Student: The target is an HNH nuclease from Pontosvirinae: MKPYEDMAKVVAYDPDTGDLTWLVDAAYNVKKGSKIRTKNTGGYLVFRYQGTLYLAHRVCWLLQTGEWPIEMLDHINGDKGDNRAVNLREVGAKGNAQNMKKYSTNTSGQPGVSKDTRGKWTVRLGKIHLGTHVDYDKAVAIRKAAEKIYGYHENHGRTT

The starting binder is a nanobody, numbered sequentially rather than by an antibody scheme: EVQLLESGGGEVQPGGSLRLSCAASGFTGPPGSSSWYRQAPGKQREWVSTIFVLGNTYYAESVKGRFTISRDNAKNTLYLQMSSLRAEDTAVYYCAKTELIRTPGTREFRRYWGQGTLVTVKP

How does it sit?

Tutor: Every structure and binding change here comes from a model's predictions, not from measurement. In CDR3, Phe109 nestles among target Trp61, Gln64, Thr65 and Ala85, while Arg107 and Arg111 form salt bridges with target Glu90 and Asp16. CDR1's Ser33 hydrogen-bonds to target Gln64, and CDR2 covers a patch including target Tyr4, Tyr13 and Leu63.

Student: What does Phe109→Pro do?

Tutor: It comes out far behind in the prediction, and the model cannot place the binder reliably. Proline probably cannot fill the aromatic ring's space beside target Trp61, and may distort the loop.

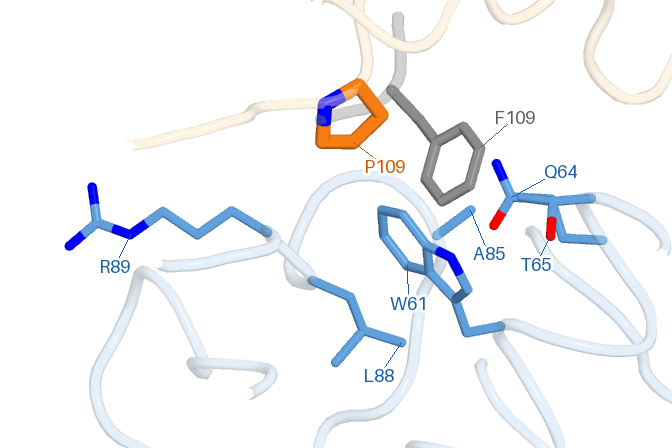
Phe109→Pro near target Trp61, Gln64 and Thr65, with the old side chain gray, the new orange and target residues blue. Only one of the repeated predictions is pictured each time, with dashes for its possible hydrogen bonds; the text goes by what most predictions agree on, which may be fewer bonds.

Student: And Asn56→Val + Arg111→Ile?

Tutor: This is predicted to weaken binding. Val56 adds contact with target Ala8, while Ile111 trades the salt bridge to target Asp16 for packing against Val86. Binder Arg45 picks up Asp16, but the new contacts apparently do not compensate.

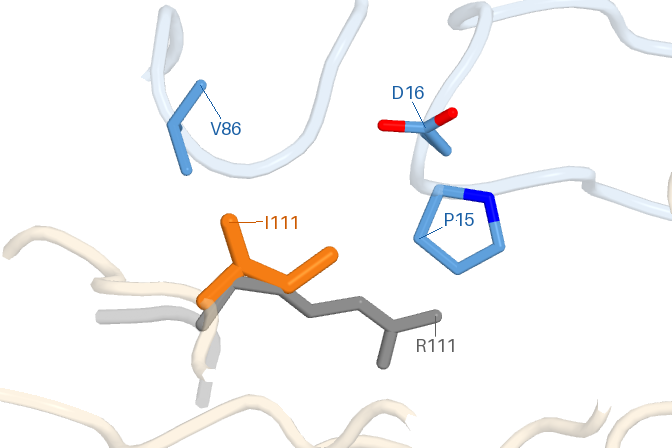
Arg111→Ile beside target Pro15, Asp16 and Val86.

Student: What about Tyr58→Asn + Thr106→Gly?

Tutor: It comes out ahead in the prediction and becomes the parent, the design that further mutations build on. Position 58 loses its hydrogen bond to target Ala8 and most contact with Ala12 and Leu23, and position 106 no longer rests on target Arg89. These losses don't explain the gain, though glycine might let CDR3 bend more comfortably.

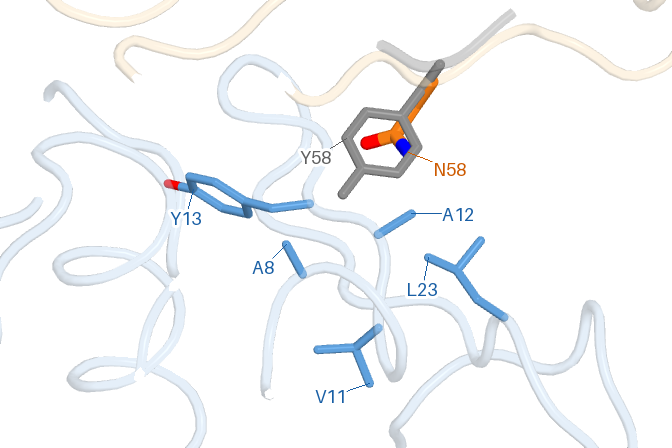
Tyr58→Asn near target Ala8, Ala12 and Leu23.

Student: Gly105→Tyr + Arg107→Val?

Tutor: That variant is far less likely to bind, by the model. Tyr105 leans on target Arg89, and Val107 reaches target Asn96 and Met100. Valine keeps the backbone hydrogen bond to target Glu90 but loses the salt bridge. Losing either the charge or glycine's flexibility could be responsible.

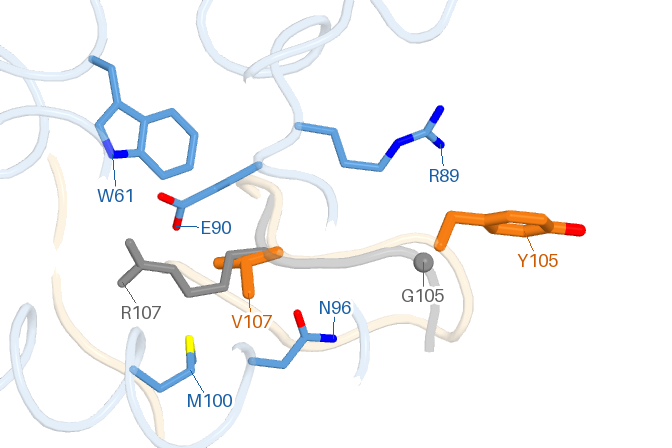
Gly105→Tyr + Arg107→Val near target Trp61, Arg89 and Glu90, with the old binder overlaid on the new pose.

Student: How does Gly105→Gln + Arg107→Trp fare?

Tutor: The prediction puts it behind the parent. Gln105 meets target Arg89 and Trp107 lies against target Trp61, but a neutral ring cannot pair with the charge on target Glu90. Again, the two mutations' effects can't be separated.

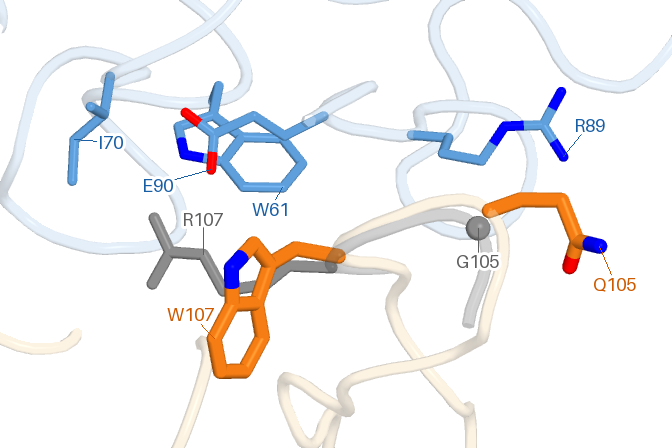
Gly105→Gln + Arg107→Trp beside target Trp61, Arg89 and Glu90.

Student: What happens with Gly29→Phe?

Tutor: Predicted binding weakens sharply. Neither residue makes lasting contact with the target, yet binder Ser33 loses its backbone hydrogen bond to target Gln64. Glycine may permit a CDR1 shape that phenylalanine disfavors.

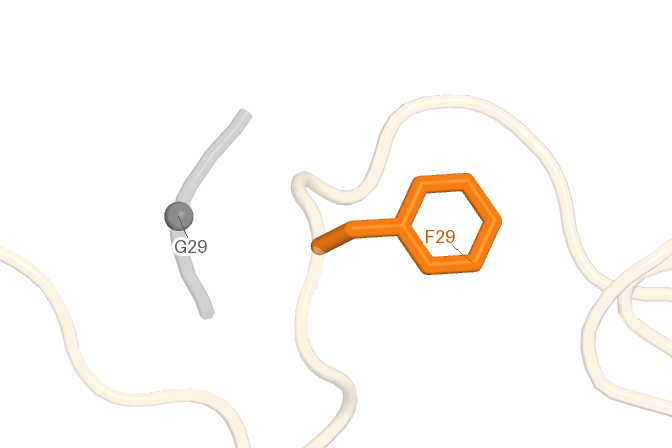
Gly29→Phe, with the old binder overlaid on the new pose and no target residue near enough to draw.

Student: And Val53→Met + Leu54→Asn?

Tutor: It falls far behind in the prediction. Met53 touches target Thr65 as valine does, but Asn54 gives up leucine's packing against target Tyr4 and Gly66, and binder Asn56 loses a hydrogen bond to that tyrosine. The reduced hydrophobic cover is a plausible cause.

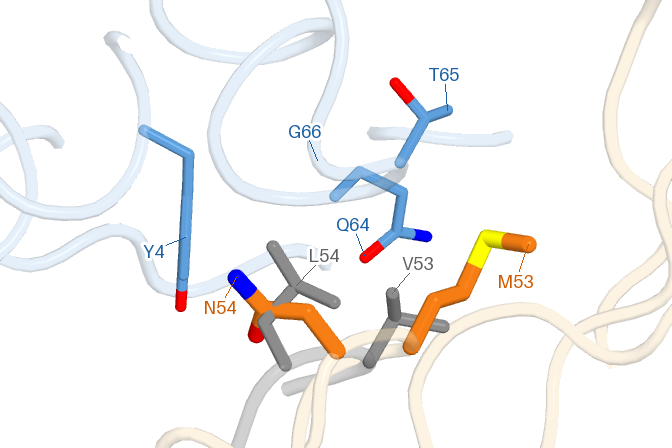
Val53→Met + Leu54→Asn near target Tyr4, Thr65 and Gly66.

Student: Gly32→Asn?

Tutor: By the model, it is less likely to bind. Asparagine only grazes target Gln64 and Thr65, while neighboring binder Ser33 loses its backbone bond to Gln64. This again suggests that CDR1's shape matters.

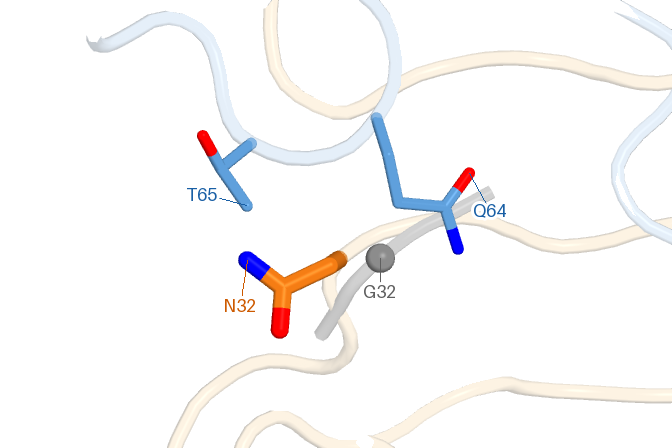
Gly32→Asn beside target Gln64 and Thr65.

Student: What about Ser33→Gln?

Tutor: That is predicted to weaken binding greatly. Glutamine presses against target Pro15 and Gln64 but loses serine's hydrogen bonds, and binder Phe52 leaves target Tyr13. The longer side chain probably crowds a close-fitting spot.

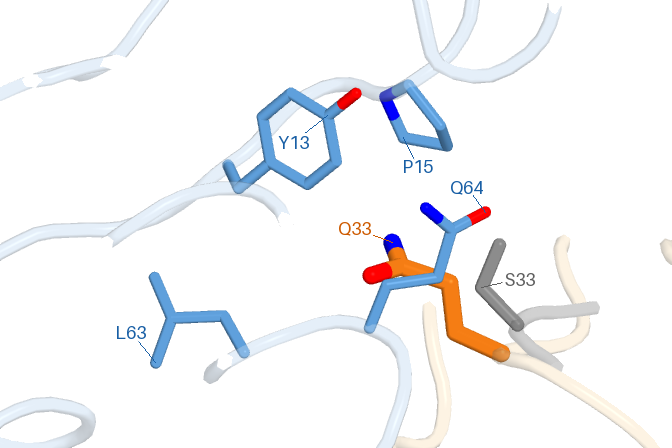
Ser33→Gln among target Tyr13, Pro15 and Gln64.

Student: And Thr98→Tyr?

Tutor: It is predicted to strengthen binding, so it joins the parent. Threonine only brushes target Gln64, whereas tyrosine packs against target Pro15 and Ala85 and hydrogen-bonds to Asp16 and the Pro15 backbone. A ring with a polar tip seems to suit this gap, which has both nonpolar surface and hydrogen-bond partners.

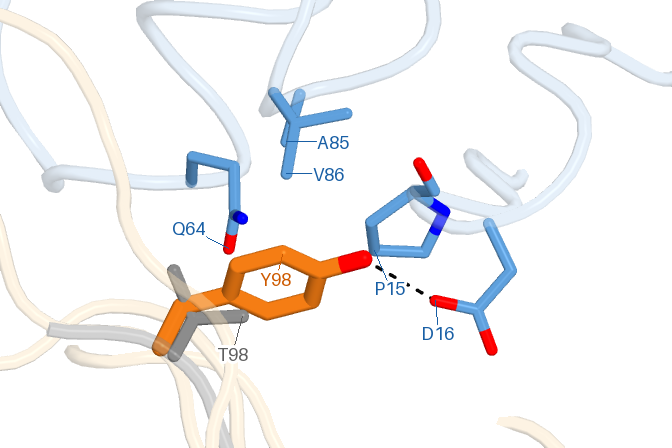
Thr98→Tyr near target Pro15, Asp16 and Ala85.

Student: How about Gly32→Arg + Val53→Arg?

Tutor: The pair comes out behind in the prediction. Arg53 adds a hydrogen bond to target Thr65's backbone, but Arg32 hardly reaches the target. Binder Ser33 loses its backbone bond, and binder Tyr37 and Tyr98 lose bonds to target Asp16. Given the Gly32→Asn result, replacing glycine is the likelier problem.

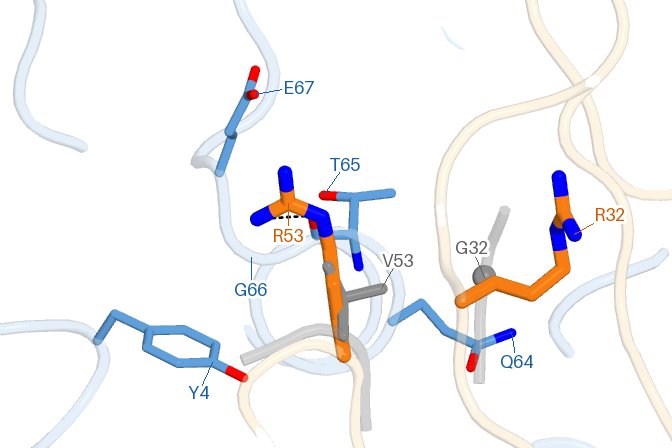
Gly32→Arg + Val53→Arg beside target Gln64, Thr65 and Glu67.

Student: Leu54→Trp + Tyr98→Gln?

Tutor: The model makes this one much less likely to bind. Trp54 spreads onto target Leu62 and Leu63, but binder Asn56 loses hold of target Tyr4. Gln98 bonds to target Gln64 and abandons tyrosine's contacts with Pro15, Asp16 and Ala85. Removing that ring probably hurts, and tryptophan's bulk may too.

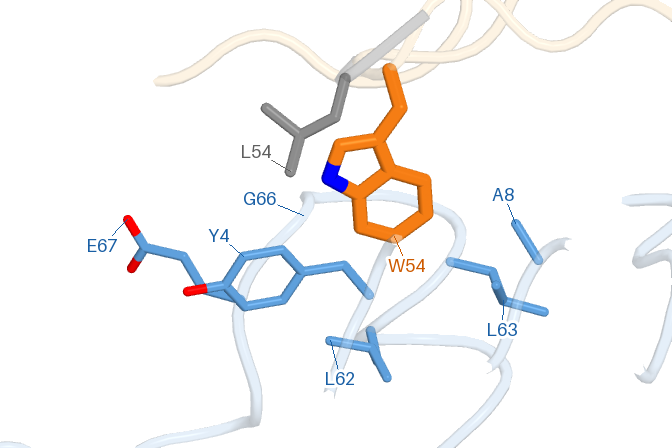
Leu54→Trp near target Tyr4, Leu62 and Leu63.

Student: What does Ser33→Tyr + Arg107→Gln do?

Tutor: It lands far behind in the prediction, with no dependable bound arrangement to inspect. Bulk at binder position 33 and lost charge at 107 are both suspects, judging from earlier variants.

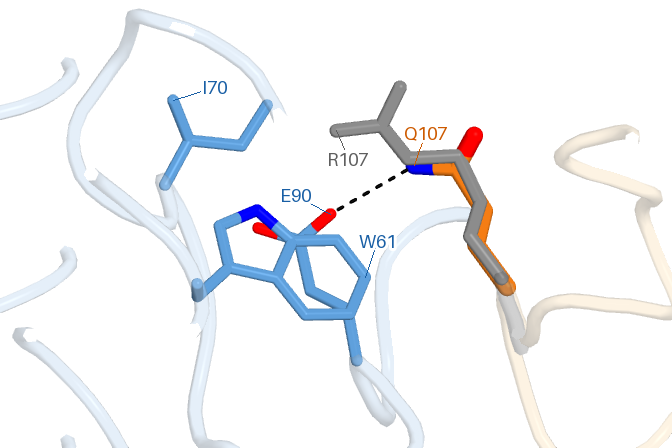
Arg107→Gln with target Trp61, Ile70 and Glu90.

Student: And Phe52→Asn + Val53→Arg?

Tutor: This variant is more likely to bind, by the model, and both mutations carry forward. Asn52 exchanges packing against target Tyr13 and Leu63 for a hydrogen bond to Leu63's backbone and contact with Thr65. Arg53 stays against target Thr65 and forms a salt bridge with Glu67. Polar partners appear to suit this edge, though neither mutation is tested alone. Binder Ser33 loses its backbone bond here too, so that loss cannot by itself explain the earlier setbacks.

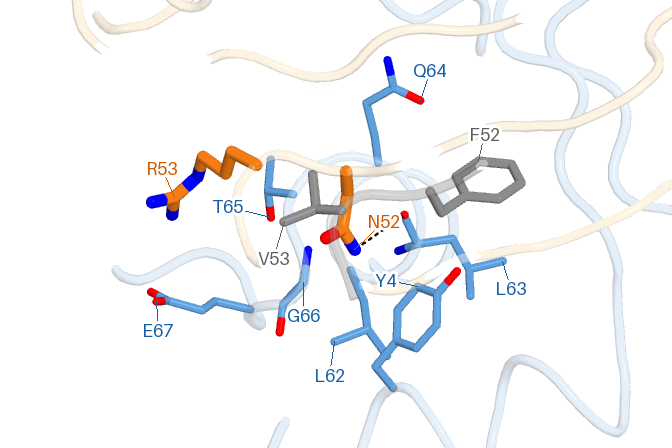
Phe52→Asn + Val53→Arg beside target Leu63, Thr65 and Glu67.

Student: What about Gly106→Pro?

Tutor: Modelled binding is much weaker. Proline adds packing against target Arg89 and Val91, so contacts don't account for the drop. Its ring may restrict a turn that needs freedom.

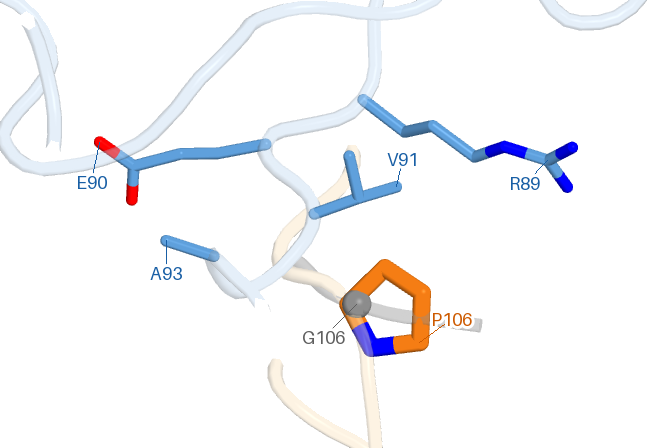
Gly106→Pro near target Arg89, Glu90 and Val91.

Student: And Tyr59→Trp + Arg107→Lys?

Tutor: It comes out about level in the prediction, and the parent stays. Trp59 merely skims target Ala12 and Leu23. Lys107 keeps the backbone bond to target Glu90 without the salt bridge or Trp61 contact, while binder Trp47 gains contact with target Tyr13 and Pro15. A nearby positive charge may suffice, or gains may offset losses.

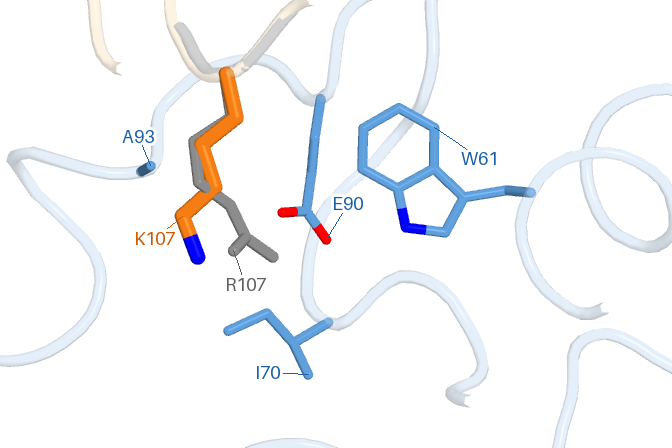
Arg107→Lys beside target Trp61 and Glu90.

Student: Which design is best overall?

Tutor: The one carrying Phe52→Asn + Val53→Arg + Tyr58→Asn + Thr98→Tyr + Thr106→Gly, which is far ahead of the start in the prediction and has a confidently modelled interface: EVQLLESGGGEVQPGGSLRLSCAASGFTGPPGSSSWYRQAPGKQREWVSTINRLGNTNYAESVKGRFTISRDNAKNTLYLQMSSLRAEDTAVYYCAKYELIRTPGGREFRRYWGQGTLVTVKP

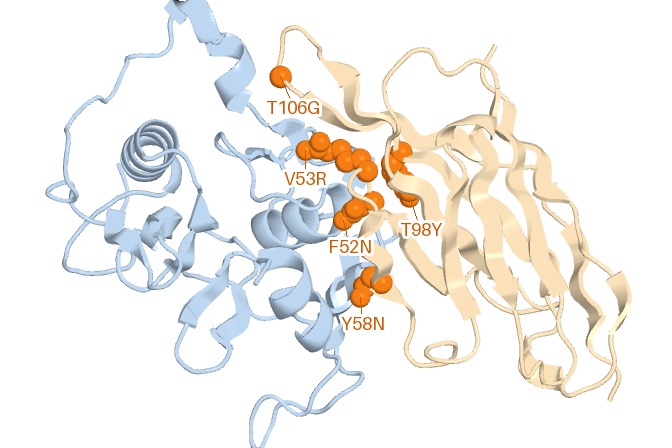
The final complex, with the target pale blue, the binder pale orange and side chains that differ from the start as orange spheres.

Student: So what does this target want from a binder?

Tutor: The predictions favor aromatic anchors: binder Phe109 against target Trp61 and Ala85, and binder Tyr98 against target Pro15, Ala85 and Val86. Around them, they favor positive side chains at binder positions 53, 107 and 111, facing target Glu67, Glu90 and Asp16 respectively, although that evidence comes from paired mutations. Small polar residues at binder 33 and 52 supply hydrogen bonds to target Gln64 and Leu63, with leucine retained at binder 54.

They disfavor enlarging binder Ser33, replacing the glycines at 29 and 32, putting proline at 106 or 109, and trading positive charges for extra packing. More contact does not reliably mean stronger predicted binding.